Biochemist: The target is the ATP synthase epsilon chain from Rhodobacterales.

Target sequence: MAANVQFDLVSPERKLTSVLVEQVQIPGADGDLTAMAGHEPTILSLRPGLLTATGAGVEEQYVVTGGFAELSADTISVLAELALPRGEMSQEVVTDLLKQATKAHEEAHPDEHHMTQKFLADLVHIAEDLGFHTNL

Starting minibinder sequence: SEKEEIKKELEERKKEIKMQEKKALKMLERAAKKGIVDKEKMRKMVDNLTKKQFESVDEAERELEKLQ

The predicted pose of the binder on its target:
């Protein structure tokens, strides 16, 4: 019997969900992971990708672009820079995100180019995985 | 040398940690303005993340000093 964990997801614009689930697949900047109840206390940064919360009759998928997650034995708290339910993604949203990420890369200090290039690459990857075109 | 290459990587990691902290604080400020998050609680979370990341670098530096 899988134990439940409280999953909270918010962005600066809104609270997206607060539910009990069995696990959350998290796109971590330093590697993806699956968080469950009883997880060792951990905090990590996010990369663009798909966050998937499942179990206890729940399946919720969100596209996130950045932020951080705090994991504990009984809670998983995520503050995402941008978070949208997967079903709210559209070609218009993808195109806008890519334009913003491209501009940020072009305007970034050379010391930041590796990070902004990786951010853009990850964003392209998730957009293509969801079936959107990424040409600007 | 291998030791000097590792030192260079650790310095780059320190720069990355500071940039991530700056980005997280900007995001926190935006969320707090809208009343979505408790600013003080979330600032503590960002501080804890940054602290753990620097502690990891400090540990790696100590291990590096053990190499010949």
């Amino acid at each position: 019997m899988a134990a439940n964990v409280q999953f909270d997801l918010v962005s600066p614009e809104r609270k997206l969900t607060s539910v009990l689930v069995e696990q959350v697949q998290i796109p971590g900047a330093d590697g993806d992971l699956t968080a469950m109840a009883g997880h060792e206390p951990t905090i990590l940064s996010l990369r663009p990708g798909l966050l998937t919360a499942t179990g206890a009759g729940v399946e919720e998928q969100y596209v996130v672009t950045g932020g951080f997650a705090e994991l504990s034995a009984d809670t998983i708290s995520v503050l995402a820079e941008l978070a949208l339910p997967r079903g709210e993604m559209s070609q218009e949203v993808v195109t806008d995100l890519l334009k913003q990420a491209t501009k940020a890369h072009e305007e970034a200090h050379p010391d930041e180019h590796h990070m902004t290039q990786k951010f853009l690459a990850d964003l392209v990857h998730i957009a293509e995985d969801l079936g959107f075109h990424t040409n600007l | 040398s291998e030791k000097e290459e590792i030192k260079k990587e650790l310095e780059e990691r320190k720069k990355e940690i500071k940039m991530q902290e700056k980005k997280a604080l900007k995001m926190l400020e935006r969320a707090a303005k809208k009343g979505i998050v408790d600013k003080e609680k979330m600032r503590k979370m960002v501080d804890n993340l940054t602290k753990k990341q620097f502690e990891s670098v400090d540990e790696a530096e100590r291990e590096l000093e053990k190499l010949q």

Structural biologist: Every structure and binding effect here is a computer prediction, not a measurement.

Biochemist: The first mutant carries K52S in the binder. What does that change?

Structural biologist: Lys52, on the binder's second helix, only grazes the target's Pro41, Thr42 and Ile43. The mutant scores about level with the start, which remains the parent sequence. Serine makes no lasting contact, and there is probably little to lose by shortening a side chain so loosely engaged.

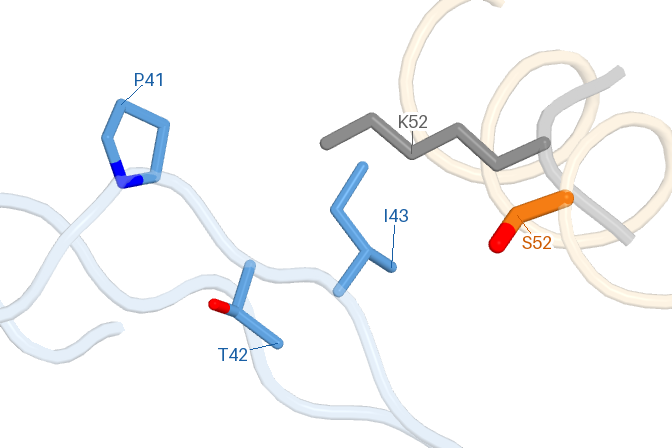
K52S is shown beside target Pro41, Thr42 and Ile43, with the old side chain gray, the new one orange and target residues blue. Each close-up shows one of several predicted models, with close polar atoms joined by dashes; the discussion ignores those that don't recur across predictions.

Biochemist: What about K22E together with M45L?

Structural biologist: Lys22, on the binder's first helix, has no steady partner, while Met45 on the second lies against target Phe68 and Glu70. The calculation is indifferent to the pair, so neither is kept. Glu22 also stays clear of the target, and Leu45 meets target Ile43 and Glu70, perhaps trading one hydrophobic contact for a comparable one.

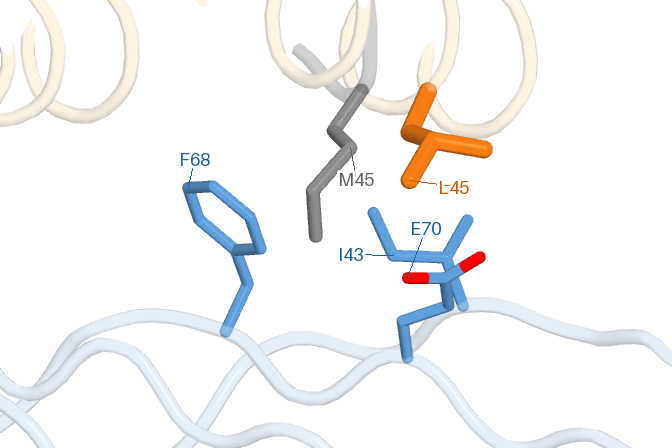
M45L is shown with target Ile43, Phe68 and Glu70.

Biochemist: How do M19V and A24N fare together?

Structural biologist: Both are on the first helix, where Met19 rests on target Glu112 and Met115, and Ala24 has no stable contact. This mutant is strongly favored by the calculation and becomes the parent sequence.

Val19 keeps the same partners, and the longer Asn24 reaches target Phe68. Elsewhere, binder Lys15 gains a salt bridge to target Asp111, while binder Lys52 and Gln53 hydrogen-bond to the target's Ile43 backbone and Ser45, respectively. Both helices may be seating better, though this mutant cannot divide the credit between its substitutions.

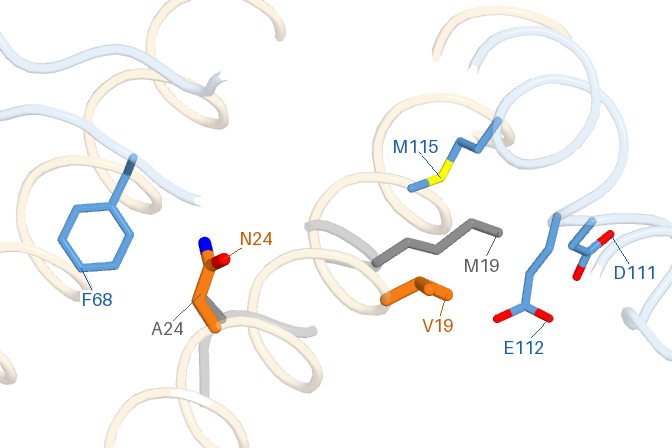
M19V and A24N are shown with target Phe68, Asp111, Glu112 and Met115.

Biochemist: What happens with K34N?

Structural biologist: Lys34, late in the first helix, leans on target Glu13 and forms a salt bridge with it. The substitution is expected to help, and it joins the parent sequence. Asn34 hydrogen-bonds to the backbone of target Pro12. Binder Ile36 exchanges target Pro12 for Lys15, and binder Met42 picks up target Leu79. A short amide bonded to the backbone may locate this target loop more precisely than a flexible lysine does.

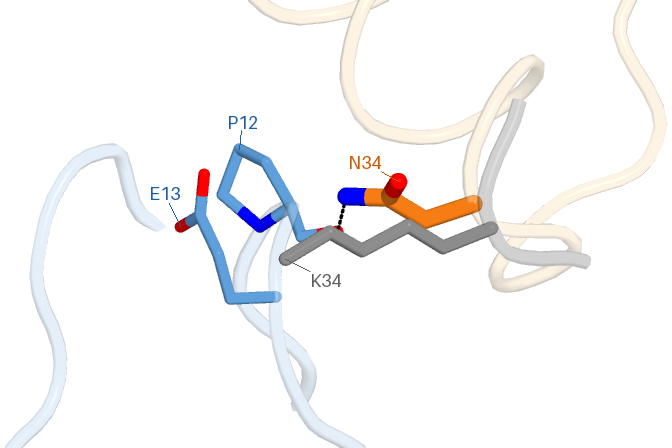
K34N is shown with target Pro12 and Glu13.

Biochemist: And R13H combined with M27Y?

Structural biologist: On the binder's first helix, Arg13 has no regular partner, but Met27 nestles among target Pro12, Gly67, Phe68, Leu79 and Glu81. The mutant ranks lower than the parent sequence and is dropped.

His13 remains unengaged. Tyr27 touches target Gly67 and hydrogen-bonds to Glu81, but gives up the hydrophobic partners, and binder Arg30 loses its salt bridge to that glutamate. A rigid ring probably fits here less well than methionine, although an effect of R13H cannot be excluded.

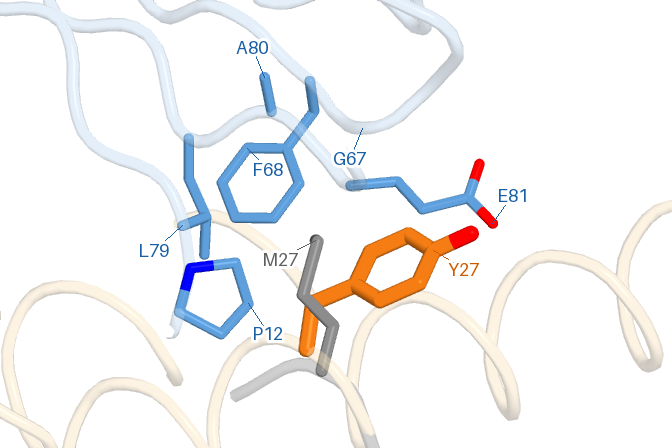
M27Y is shown with target Pro12, Gly67, Phe68, Leu79, Ala80 and Glu81.

Biochemist: What do R30F and A31V do as a pair?

Structural biologist: Arg30 and Ala31 of the first helix both sit against target Pro12, and the arginine forms salt bridges with target Glu13 and Glu81. The pair is computed to be highly unfavorable and is not kept. The mutant cannot be placed reliably on the target, so its contacts are unknown. Lost charge pairing or crowding around the proline could be responsible.

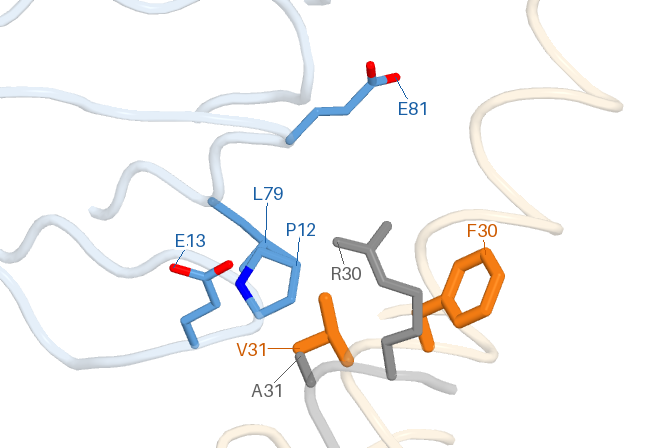
R30F and A31V are shown with target Pro12, Glu13, Leu79 and Glu81.

Biochemist: How does L49M compare with the parent sequence?

Structural biologist: Leu49, on the second helix, fits against a hydrophobic patch of target Ile43, Leu44 and Phe68. Methionine scores below it, so leucine stays. Met49 reaches the same residues, but binder Asn24 and Met45 lose target Phe68, and binder Met42 loses target Leu79. Leucine's branched shape may support the surrounding fit better than a longer, unbranched chain.

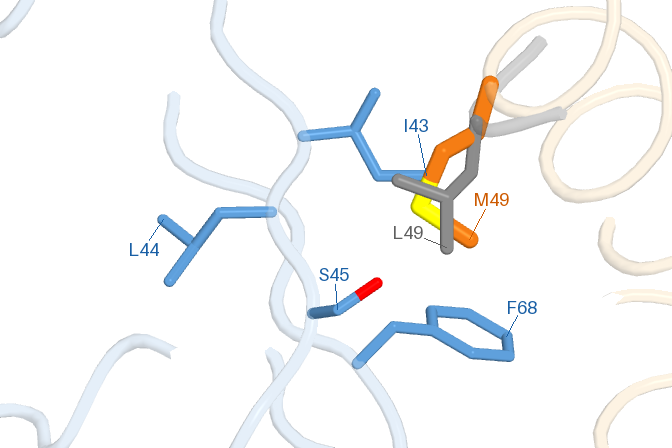
L49M is shown with target Ile43, Leu44, Ser45 and Phe68.

Biochemist: What is predicted for E16H with Q20Y?

Structural biologist: On the first helix, Glu16 hydrogen-bonds to target His114 and lies against Met115, which binder Gln20 just brushes. Together the substitutions are expected to hurt, and both are left behind. His16 and Tyr20 each contact that methionine, but the bond to His114 disappears, as does the one from binder Lys52 to the target's Ile43 backbone. The added ring contact apparently fails to repay those losses, though neither substitution can be blamed alone.

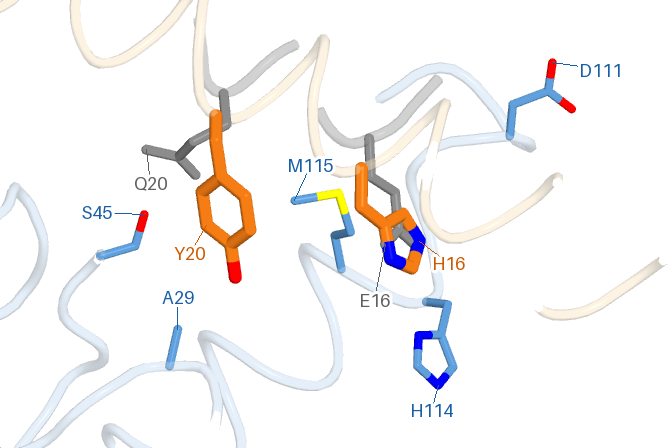
E16H and Q20Y are shown with target residues including Asp111, His114 and Met115.

Biochemist: Does I36L make a difference?

Structural biologist: Ile36, in the loop between the binder's helices, lies along target Val10, Glu13, Arg14 and Lys15. The ranking is essentially unchanged, and isoleucine is retained. Leu36 covers nearly the same stretch, with target Pro12 replacing Lys15, so this surface seems to accept either shape.

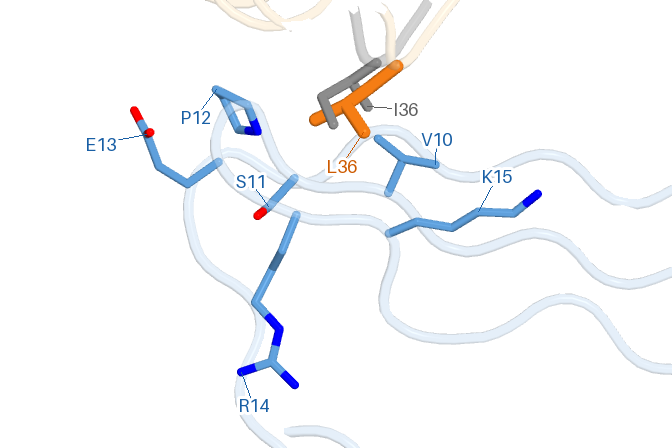
I36L is shown with the target stretch from Val10 to Lys15.

Biochemist: Where does L49V rank?

Structural biologist: Binder Leu49 spans target Ile43, Leu44 and Phe68. The valine mutant ranks lower and is set aside. Val49 still meets Ile43 and Phe68 but misses Leu44, and binder Lys52 loses its hydrogen bonds to target Thr42 and the Ile43 backbone. Valine is branched and hydrophobic, but probably too short to cover the patch.

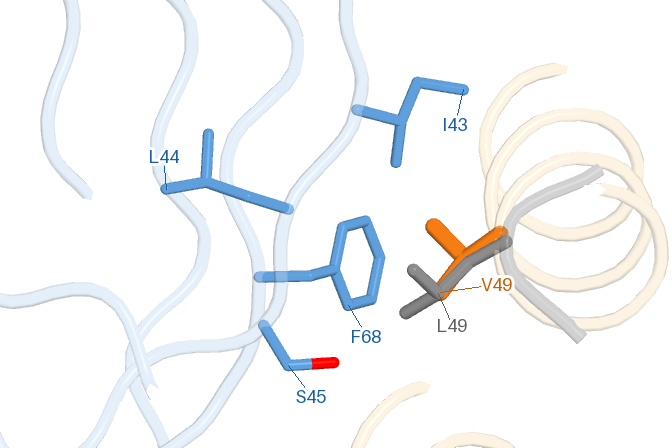
L49V is shown with target Ile43, Leu44, Ser45 and Phe68.

Biochemist: And L49A, at the same position?

Structural biologist: The comparison is again with leucine against target Ile43, Leu44 and Phe68. Alanine scores far below it and is not adopted. Ala49 touches only Ile43. The same hydrogen bonds from binder Lys52 vanish, along with the one from binder Gln53 to target Ser45. The trend from leucine through valine to alanine suggests that filling this patch also steadies the polar contacts beside it.

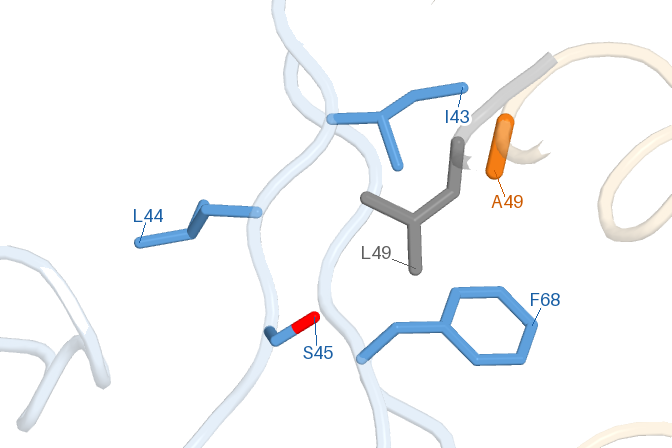
L49A is shown with target Ile43, Leu44, Ser45 and Phe68.

Biochemist: What does the calculation make of M45Y?

Structural biologist: Met45 of the second helix contacts target Phe68 and Glu70. The substitution is computed to be roughly neutral, so the parent sequence stands. Tyr45 keeps those partners and adds target Ile43. However, binder Asn24, Met42 and Lys52 let go of target Phe68, Leu79 and Thr42, respectively, so the gain and the losses may cancel.

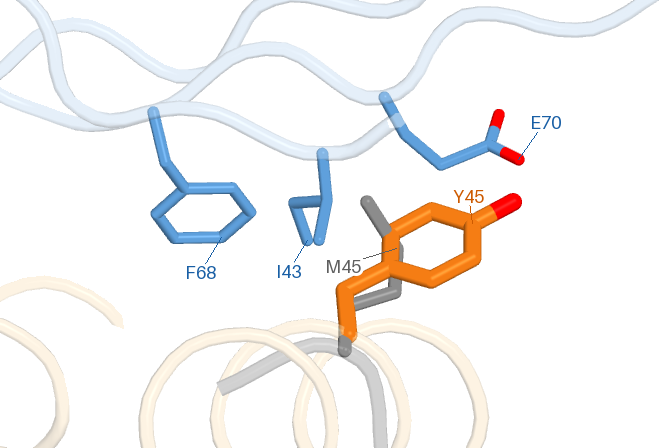
M45Y is shown with target Ile43, Phe68 and Glu70.

Biochemist: How about K52I?

Structural biologist: In the current parent sequence, Lys52 hydrogen-bonds to target Thr42 and the backbone of Ile43. The mutant ranks about the same and is not carried forward. Ile52 cannot form those bonds with its side chain and merely skims Ile43. They may be worth little on their own, as is common when water competes for the same groups.

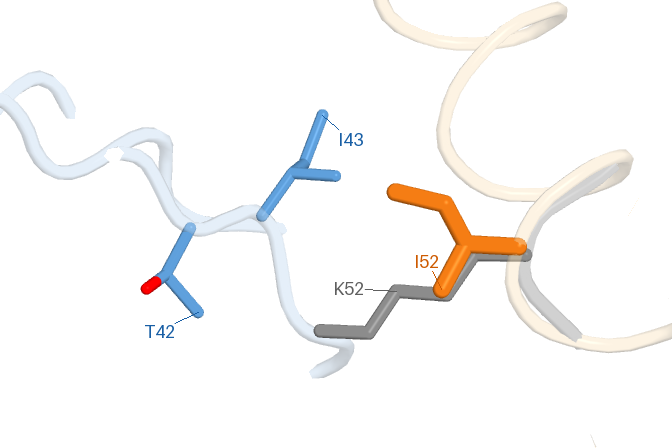
K52I is shown with target Thr42 and Ile43.

Biochemist: What follows from L49R?

Structural biologist: It replaces the binder leucine that covers target Ile43, Leu44 and Phe68. The mutant is strongly disfavored by the calculation, and leucine remains.

Arg49 forms a salt bridge with target Asp30, hydrogen-bonds to Ser45 and the Ile43 backbone, and lies along Ile43 and Leu44, but leaves Phe68. Binder Lys52 loses its hydrogen bonds, and binder Ile36 loses target Lys15. The new polar contacts probably cannot pay for stripping water from a charged group at a hydrophobic patch.

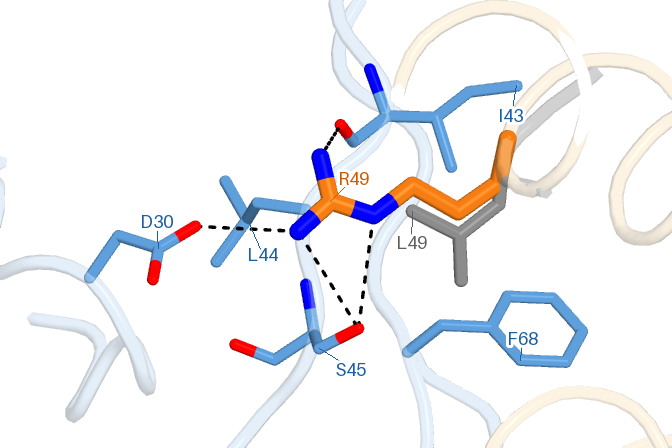
L49R is shown with target Asp30, Ile43, Leu44, Ser45 and Phe68.

Biochemist: What does A31V do by itself?

Structural biologist: Binder Ala31 sits against target Pro12. Valine is expected to hurt a great deal and is discarded. It touches target Leu79 as well as Pro12, yet binder Ile36 loses target Glu13 and Lys15, and binder Met42 loses Leu79. The extra bulk probably wedges the surfaces apart. This substitution could account for the earlier result with R30F, whose own effect remains unknown.

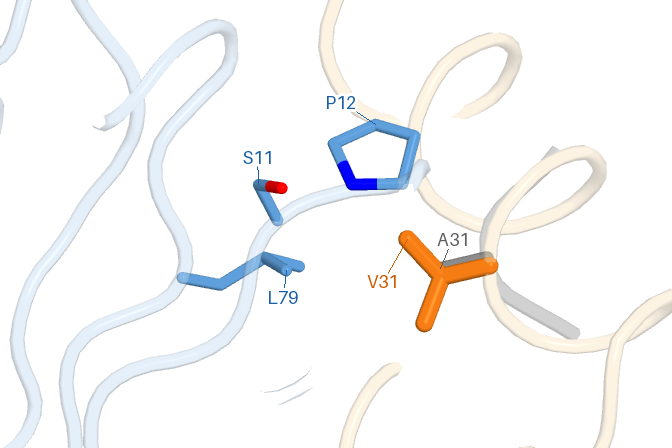
A31V is shown with target Ser11, Pro12 and Leu79.

Biochemist: And the substitution E12D?

Structural biologist: Glu12, on the binder's first helix, lies near target Asp111, another negative charge. The mutant scores on a par with the parent sequence, which is retained. Asp12 has no persistent contact, and binder Ile36 slips off target Lys15. Any relief from repulsion seems small, or is offset elsewhere.

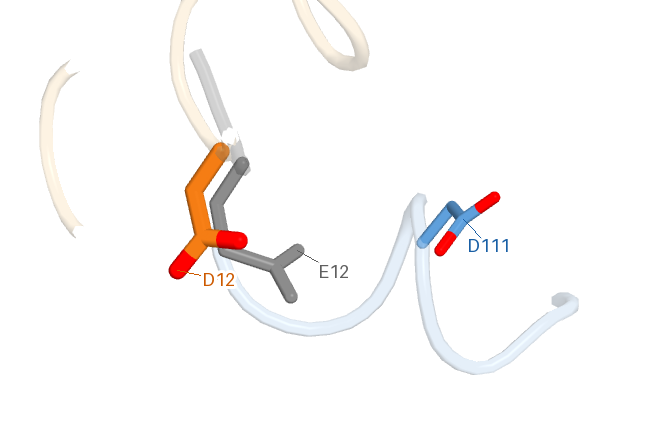
E12D is shown with target Asp111.

Biochemist: How does L28V come out?

Structural biologist: Leu28, on the first helix, makes no consistent contact with the target. The substitution is computed to be favorable and enters the parent sequence. Val28 now touches target Phe68, while binder Met42 loses target Leu79. Since a shorter side chain gains the contact, the helix may settle differently against the ring, although the contacts alone do not establish that.

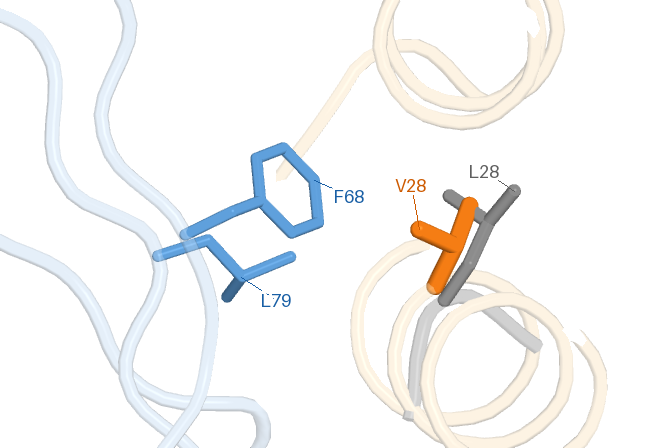
L28V is shown with target Phe68 and Leu79.

Biochemist: What about N24A, which restores the starting residue?

Structural biologist: Binder Asn24 rests against target Phe68. The reversion ranks lower, so asparagine stays. Ala24 has no steady contact, presumably because it falls short of the ring. This supports a contribution from Asn24 itself, while leaving open what M19V added alongside it.

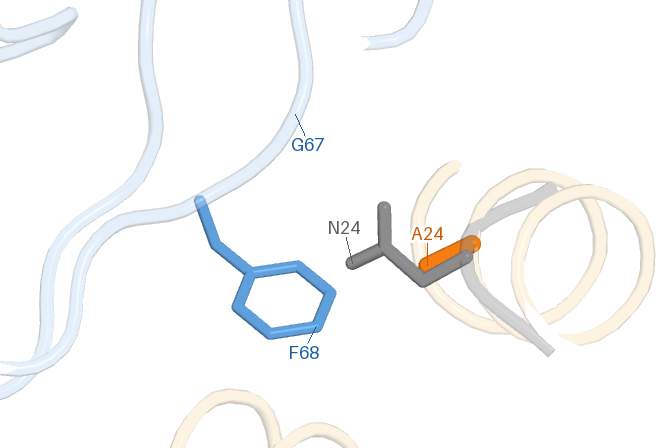
N24A is shown with target Gly67 and Phe68.

Biochemist: What is the effect of I36K?

Structural biologist: Ile36 in the binder's loop now contacts target Val10, Arg14 and Lys15. Lysine is neither favored nor disfavored to any clear degree, and the parent sequence is unchanged. Lys36 keeps only target Arg14, while binder Met27 gains target Ala80. The loop position is probably exposed enough to tolerate a charge.

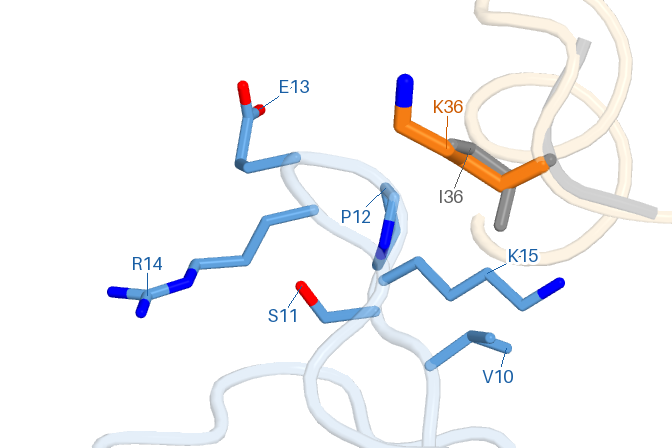
I36K is shown with the target stretch from Val10 to Lys15.

Biochemist: Which sequence stands as the best overall?

Structural biologist: The one carrying M19V, A24N, L28V and K34N. It scores far above the start, and its interface is predicted with confidence.

Final sequence: SEKEEIKKELEERKKEIKVQEKKNLKMVERAAKNGIVDKEKMRKMVDNLTKKQFESVDEAERELEKLQ

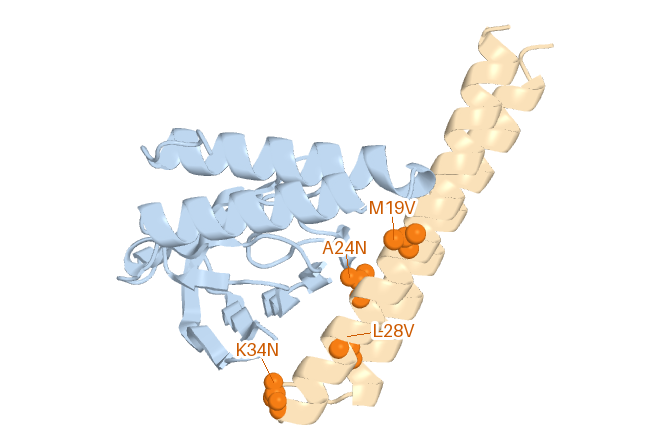
The final complex is shown with the target pale blue, the binder pale orange and the side chains that differ from the start as orange spheres.

Biochemist: So what does this target want from a binder?

Structural biologist: The predictions favor a close, mostly hydrophobic fit around target Phe68, made by binder Asn24, Met27 and Val28 on one helix and Met42, Met45, Val46 and Leu49 on the other. At binder position 49, which also covers target Ile43 and Leu44, leucine is preferred to every alternative tried. Asparagine ranks above alanine at 24, and valine above leucine at 28. Flexible methionine seems to suit 27, although that evidence comes from a double mutant.

Beside target Pro12, the calculation favors a small alanine at binder position 31 and an asparagine at 34 that can bond to the backbone. At the target helix bearing His114 and Met115, the favored design uses binder Glu16 for hydrogen bonding and Val19 for hydrophobic contact, though neither position is varied alone. Binder positions 12, 36, 45 and 52 appear more forgiving.

The changes to avoid, by these predictions, are extra bulk at 31, a short or charged side chain at 49, and probably a rigid ring at 27. Even a side chain that adds contacts can be disfavored when its neighbors lose theirs.